The target was a STAS domain-containing protein from Aliamphritea, and the sequence used may represent only one domain of it. Its binding site was a largely helical surface on which hydrophobic side chains lay beside several charged ones.

Target sequence: MAPFSCKPEAPDTLLLSGDLIFATAEHARQVTEARLAERTGRVVMDFSEISRVDSSALAFWLSCQRLAERNSLSLEAYNFPDEMVQMAELVGLSSSRIWK

Starting sequence of the 94-residue minibinder: SEKAWEKLKEEIEKFLERVEKEKDPETAEKIKELLEKAAEKAKDNPNMQRVMADNLDIVGGMDGENGLDAALVFLMFELRDDPEAMKMLKELMQ

Predicted structure:
């Protein structure tokens, strides 16, 4: 299991790395929401170093989107994992307002 | 097989006890119905029973709304072929 981390990589970019699975999801949510709470405007979330994902990764992204809506952040996903796209499409989540 | 089923029932009860404390009775009953439907679909699949139980144990340790969101998304995967369940799940996600 690769530990999750969320680190500033550029002024508007957060680099995500490690596993985004049930075992890491609550930690991932806590640290990422702390990073988002420090910011305004546009934030890019770069998934290029994310390793493994499962369905909890969808819940993670939803939590980020809900926070962004509450705080008027403009979130953009960079290198969003294909597996997450496929999972969201399978359950019809990719077309919902909350998803994006 | 029998151990996986017993563990799944145990985790469902633990999760529902928490939901009943944190949510209104109508929402708690809907979540109970959804969990029962997912368990029924998994009744002949010990691997799925183990996955469900492990996931419920983990989400039970999460903070309130995040644990519920994770459980609901997981249930969307289990029940994606059930249009009535999917409608209920999407309403709960709002």
């Amino acid at each position: 299991m690769a530990p999750f981390s969320c680190k500033p990589e550029a002024p508007d970019t957060l680099l995500l790395s490690g596993d985004l699975i049930f075992a890491t999801a609550e930690h991932a949510r806590q640290v990422t929401e702390a990073r988002l709470a420090e910011r305004t405007g546009r934030v890019v979330m770069d998934f290029s170093e994310i390793s493994r994902v499962d369905s909890s990764a969808l819940a993670f992204w939803l939590s980020c989107q809900r926070l962004a809506e509450r705080n008027s952040l403009s979130l953009e996903a960079y290198n969003f994992p294909d597996e997450m796209v496929q999972m969201a499409e399978l359950v019809g989540l990719s077309s919902s307002r909350i998803w994006k | 097989s029998e151990k996986a089923w017993e563990k799944l029932k145990e985790e469902i009860e633990k999760f529902l006890e928490r939901v009943e404390k944190e949510k209104d009775p109508e929402t708690a009953e809907k979540i109970k119905e959804l969990l029962e439907k997912a368990a029924e679909k998994a009744k002949d699949n010990p691997n799925m029973q183990r996955v469900m139980a492990d996931n419920l144990d983990i989400v039970g340790g999460m903070d309130g709304e995040n644990g519920l969101d994770a459980a609901l998304v997981f249930l969307m995967f289990e029940l994606r072929d059930d249009p009535e369940a999917m409608k209920m799940l999407k309403e709960l996600m709002q």

All structures and effects on binding described here were predicted by computation, and none was measured. Each variant was made by swapping binder residues in the parent sequence, the best design up to that point, and was compared with it.

## F77->R

In the binder's fourth helix, F77 lay against target S55, L58, M87 and V91. The swap F77->R scored below the parent sequence, and no reliable binding pose emerged. A charged group was probably a poor substitute for an aromatic ring on this mostly nonpolar patch.

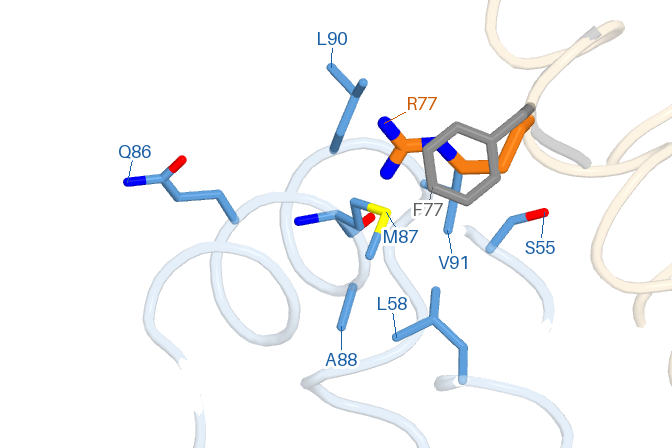
F77->R beside target S55, L58, M87 and V91, with the old side chain in gray, the new one in orange and target residues in blue. Here and below, any dashes link polar atoms that lie close in one sampled model; some don't hold up in repeat predictions, and the text doesn't count them.

## E29->K, N55->K, I58->V and F77->V

This variant combined E29->K, at a second-helix position with no consistent target contact, with N55->K and I58->V in the third helix, where both residues touched target F22. It also carried F77->V at the nonpolar patch. The set was predicted to be deleterious, and its placement was uncertain. The smaller valines may have left gaps, but no single swap could be blamed.

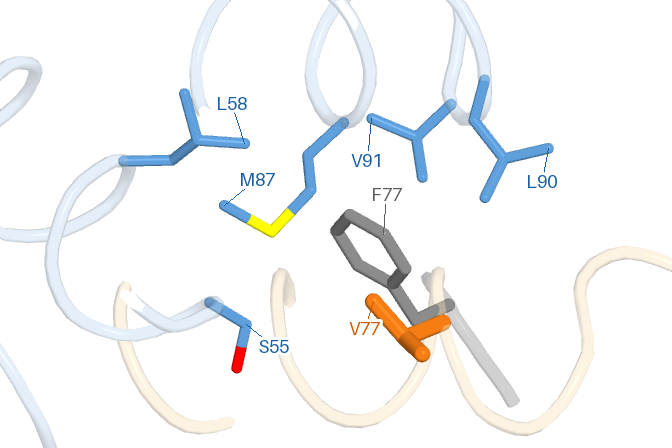
F77->V with target S55, L58, M87, L90 and V91.

## D69->F

The swap D69->F replaced a fourth-helix aspartate that formed a salt bridge with target R66. It came out behind in the prediction, without a dependable pose. Phenylalanine cannot balance an arginine's charge, so the loss of that pairing was a likely cause.

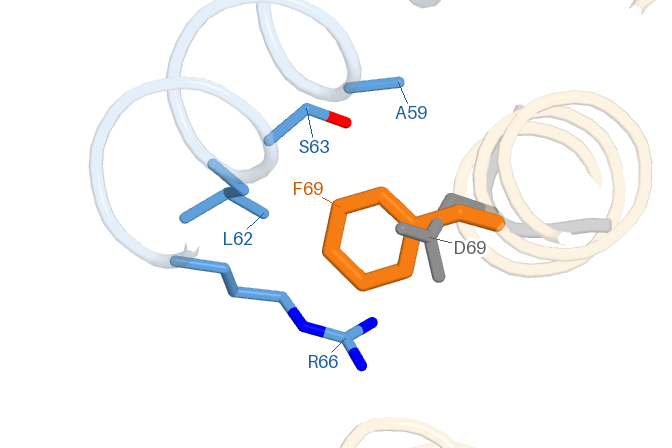
D69->F near target A59, L62, S63 and R66.

## I58->L

Binder I58 rested on the ring of target F22, and I58->L exchanged it for its isomer. The swap was predicted to be neutral and was not kept. Leucine still met F22, which suggested that either branched side chain of this size could cover the ring.

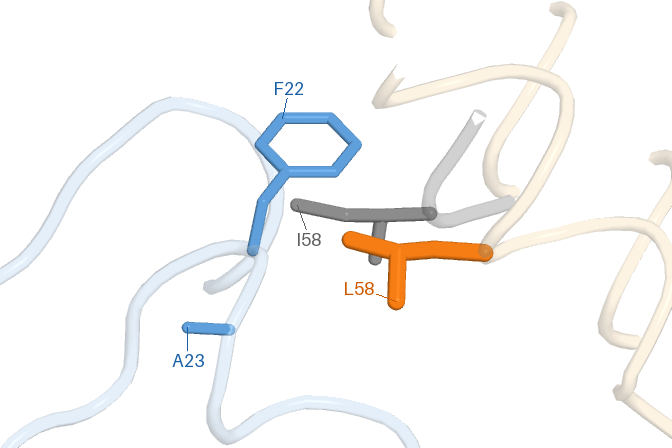
I58->L beside target F22 and A23.

## N55->R

One helical turn away, N55->R lengthened another binder side chain that touched target F22. This variant scored above the parent sequence and took its place. Arginine retained the same partner, so the contacts alone did not explain the gain. Its long chain and flat, positive tip may have suited the aromatic ring better than a short amide did.

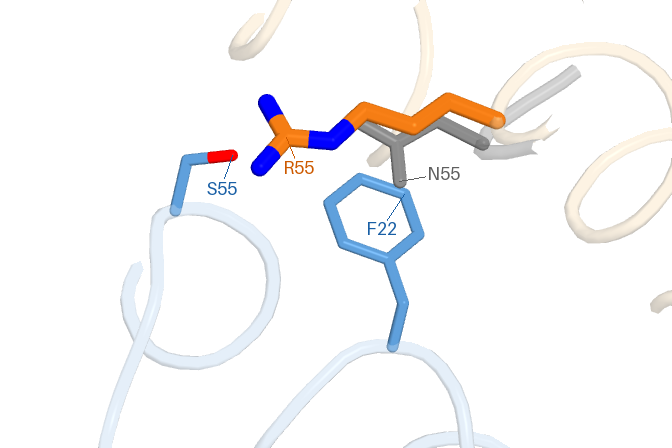
N55->R with target F22 and S55.

## M76->L

In the fourth helix, M76->L altered a methionine that contacted target V91 and L93. The variant scored level with the parent sequence, which was retained. Leucine touched only V91, while binder K90 gained a hydrogen bond to that residue's backbone. The two changes may have offset each other.

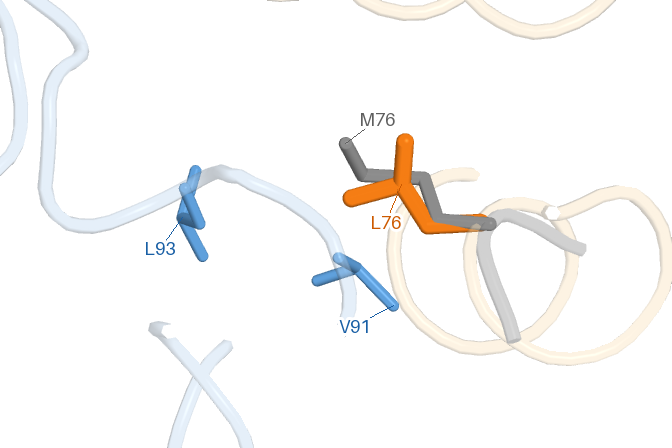
M76->L next to target V91 and L93.

## I58->G, N66->D, M76->K and K90->A

The swaps I58->G and M76->K changed residues facing target F22 and target V91 and L93, respectively. N66->D replaced a residue that touched target R29 and hydrogen-bonded to target S63, and K90->A shortened a fifth-helix neighbor of target G92. The variant scored far below the parent sequence and could not be placed with confidence. Stripping one hydrophobic side chain and making another charged were plausible causes, though neither was tested alone.

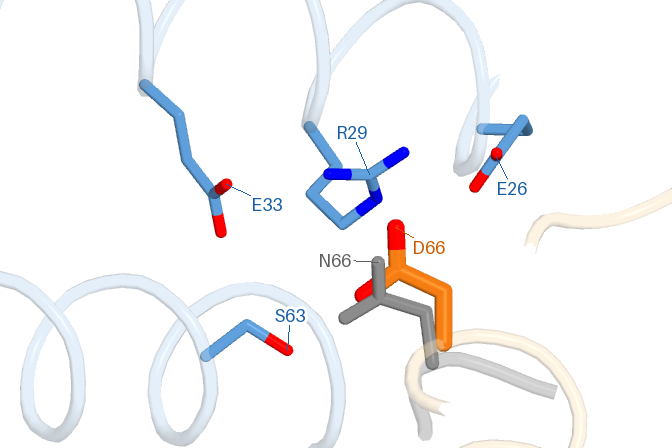
N66->D among target E26, R29, E33 and S63.

## R55->Y

With R55->Y, an aromatic side chain replaced the arginine lying on target F22. The swap was predicted to be deleterious, and the model settled on no trustworthy pose. Although aromatic rings often pair well, this position may have favored arginine's flexibility or charge.

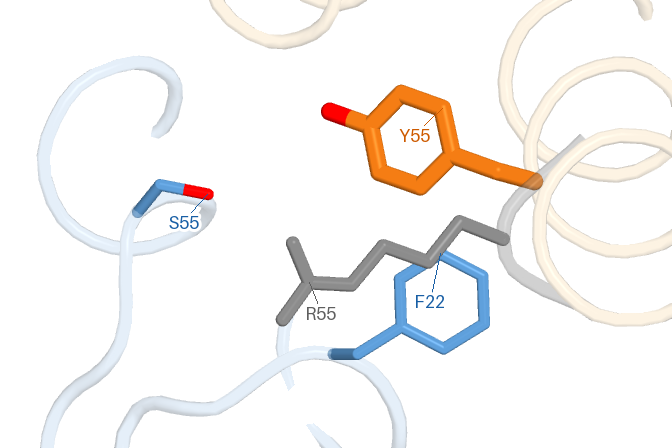
R55->Y alongside target F22 and S55.

## M86->Y

Binder M86, in the fifth helix, leaned on target V91. M86->Y came out behind in the prediction and left the binding geometry unresolved. A rigid, bulky ring perhaps fitted poorly where methionine could bend around the valine.

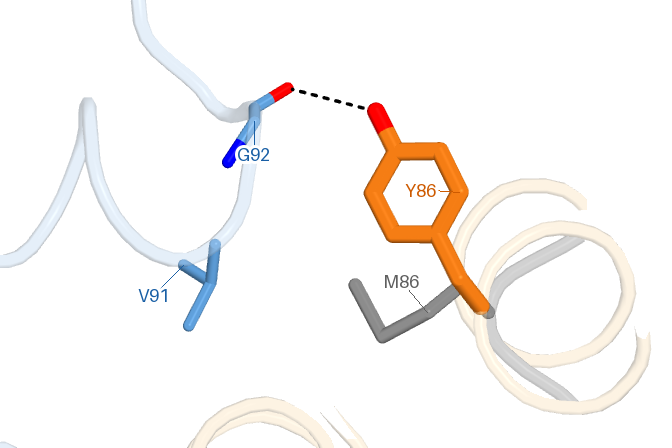
M86->Y near target V91 and G92.

## E22->M, V73->Y, F77->L and M86->I

Here E22->M changed a first-helix residue without a stable target contact, and V73->Y enlarged one that met target S55, L58 and A59. They were joined by F77->L, where the ring touched target S55, L58, M87, L90 and V91, and by M86->I beside target V91. The combination was predicted to be neutral and was not carried forward.

Binder Y73 gave up target S55 but reached target L62 and L93, whereas binder L77 kept only target S55, M87 and V91. Neither M22 nor I86 of the binder engaged the target steadily. Binder R55 gained a salt bridge to target D54, and binder M93 lost its backbone hydrogen bond to target R66. The larger residue at 73 may have compensated for the smaller one at 77.

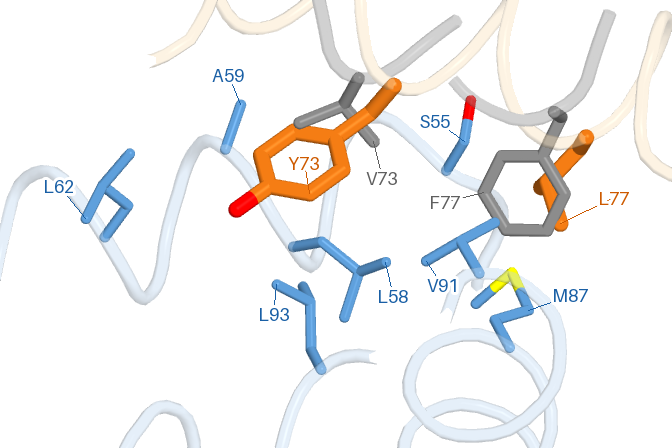
F77->L and V73->Y against target S55, L58, A59, L62, M87, V91 and L93.

## A70->M

Binder A70, in the fourth helix, only grazed target A59. A70->M came out even in the prediction, leaving the parent sequence unchanged. Methionine extended to target F22, A25 and A59, but binder V73 lost contact with target L58. That loss, or the cost of ordering a flexible chain, may have cancelled the benefit.

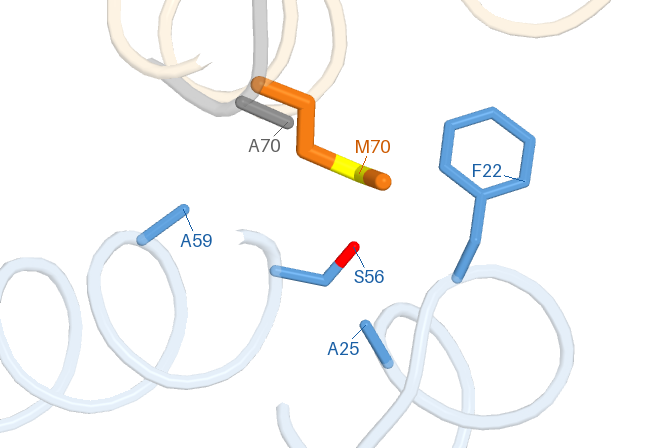
A70->M with target F22, A25, S56 and A59.

## I58->M

The swap I58->M placed an unbranched side chain where isoleucine had covered target F22. It scored below the parent sequence, with no well-defined pose. Since leucine had been tolerated, a compact, branched shape appeared to matter beyond hydrophobicity alone.

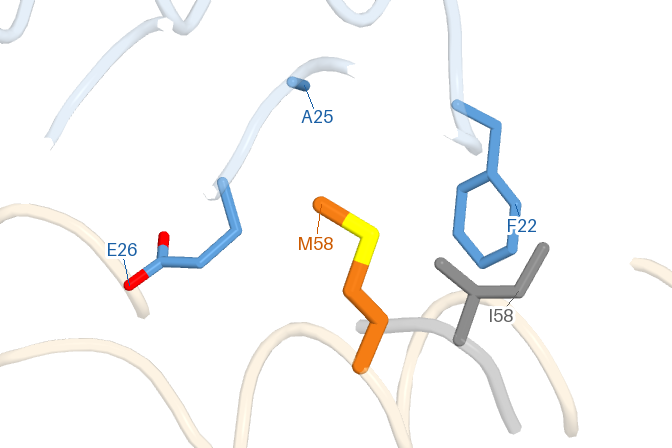
I58->M beside target F22, A25 and E26.

## F77->Q

F77->Q put an uncharged amide in place of the ring on the patch around target L58, M87 and V91. It was predicted to be deleterious and yielded no reliable complex. Taken with the arginine result, this suggested that the patch disfavored polar groups whether or not they were charged.

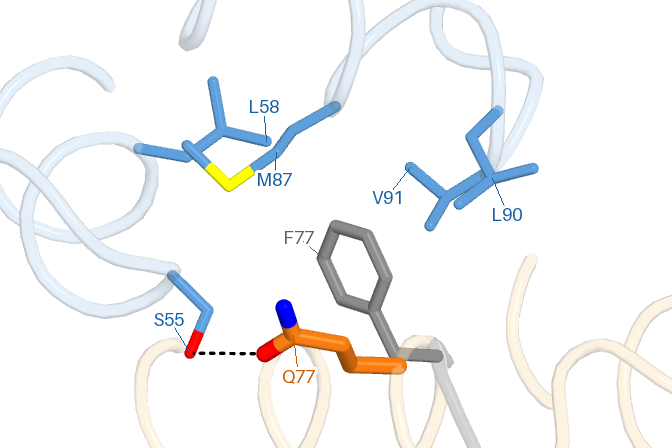
F77->Q facing target S55, L58, M87, L90 and V91.

## R55->Y, V59->L, F77->V and M86->E

Two swaps, R55->Y and V59->L, changed third-helix residues on target F22, while F77->V and M86->E changed residues that shared target V91. The variant came out far behind in the prediction, and its pose was uncertain. R55->Y had already been unfavorable alone, and the reduced bulk and added charge near V91 may have compounded the loss.

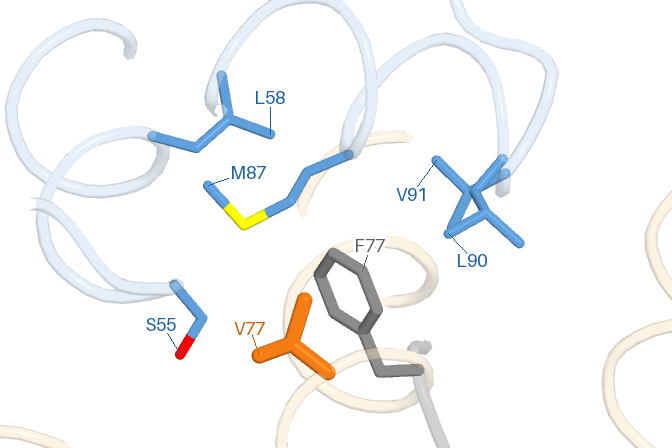
F77->V opposite target S55, L58, M87, L90 and V91.

## R55->W, D63->A, D69->I and F77->Q

This variant carried R55->W at target F22, F77->Q at the nonpolar patch, and D69->I at the salt bridge to target R66. It also carried D63->A, in a loop where the aspartate paired with target R29 but lay near the like charge of target E26. Together the swaps were predicted to be strongly deleterious, and no convincing pose was found. Removing both salt bridges probably added to the penalty already seen for F77->Q.

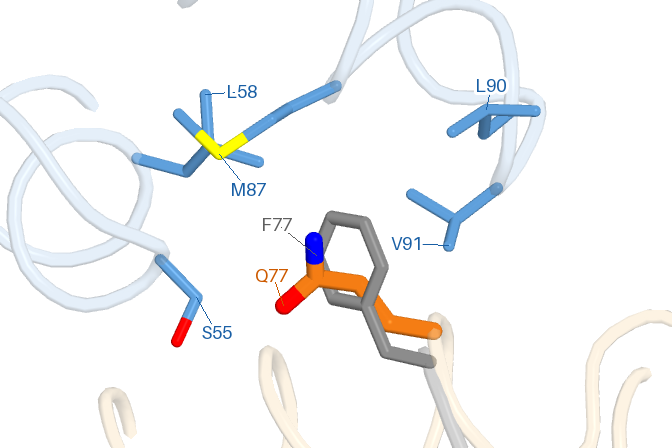
F77->Q near target S55, L58, M87, L90 and V91.

## A70->Y

The swap A70->Y introduced a large ring where alanine had made only slight contact with target A59. It scored far above the parent sequence and replaced it. Tyrosine lay against target A25, R29, S56, A59 and F60, and binder M62 gained a contact with target A25. Because methionine had brought no net gain, the benefit probably came from a broad, rigid ring that filled the space and suited its mix of polar and nonpolar neighbors.

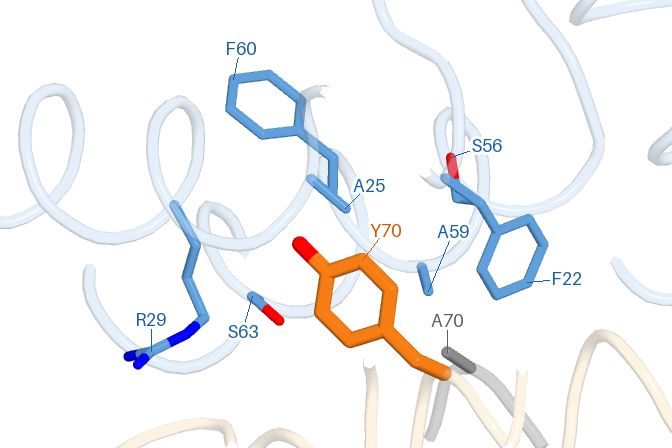
A70->Y among target A25, R29, S56, A59 and F60.

## D24->P, V59->I, N66->A and M93->L

D24->P changed a loop residue with no lasting target contact, and V59->I enlarged a residue on target F22. N66->A shortened one that touched target R29 and now hydrogen-bonded to target E33. M93->L altered one that contacted target L62 and made a backbone hydrogen bond to target R66. The set was predicted to be beneficial and was carried forward.

Binder P24 still made no steady contact, I59 and L93 kept their partners, and A66 retained target R29 without the hydrogen bond. Binder V73 no longer touched target S55. These contacts did not account for the gain. A stiffer loop, a more stable helix or a snugger fit could each have contributed.

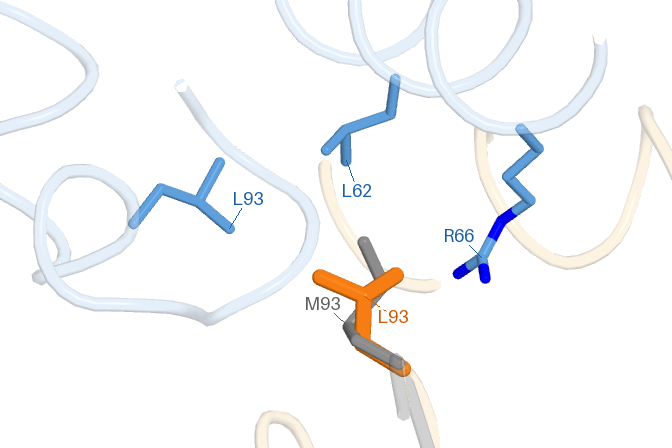
M93->L with target L62, R66 and L93.

## What the predictions favored

That last variant was the best design overall. It carried D24->P, N55->R, V59->I, N66->A, A70->Y and M93->L, scored far above the starting design, and had a confidently predicted interface.

Final sequence: SEKAWEKLKEEIEKFLERVEKEKPPETAEKIKELLEKAAEKAKDNPNMQRVMADRLDIIGGMDGEAGLDYALVFLMFELRDDPEAMKMLKELLQ

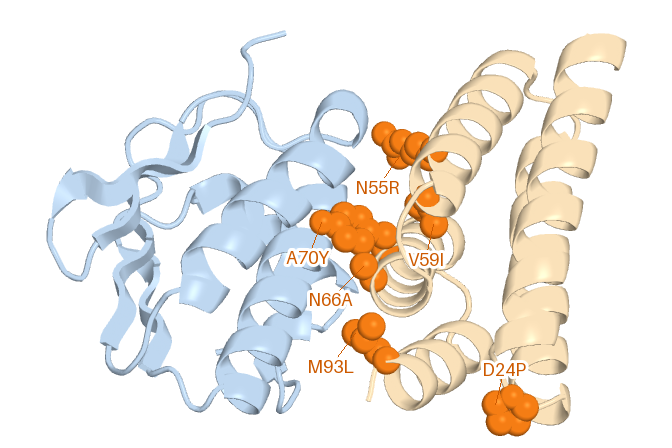
The final complex, with the target in pale blue, the binder in pale orange and side chains that differ from the start as orange spheres.

The predictions favored a binder that covered the target's hydrophobic surfaces and paired with its arginines. Binder position 77 did best with a large nonpolar side chain against target L58, M87, L90 and V91, supported by hydrophobic residues at 73, 76 and 86. Tyrosine at binder position 70, which in the final model lay on target R29, S56 and A59, gave the largest predicted gain. Around target F22, the favored binder residues were arginine at 55 and isoleucine or leucine at 58, with an aliphatic residue at 59. Binder D63 and D69 paired with target R29 and R66, although only D69 was tested alone.

The predictions argued against polar or charged residues at binder position 77, tyrosine at 55 or 86, methionine at 58, and exchanging the acid at 69 for a hydrophobic ring.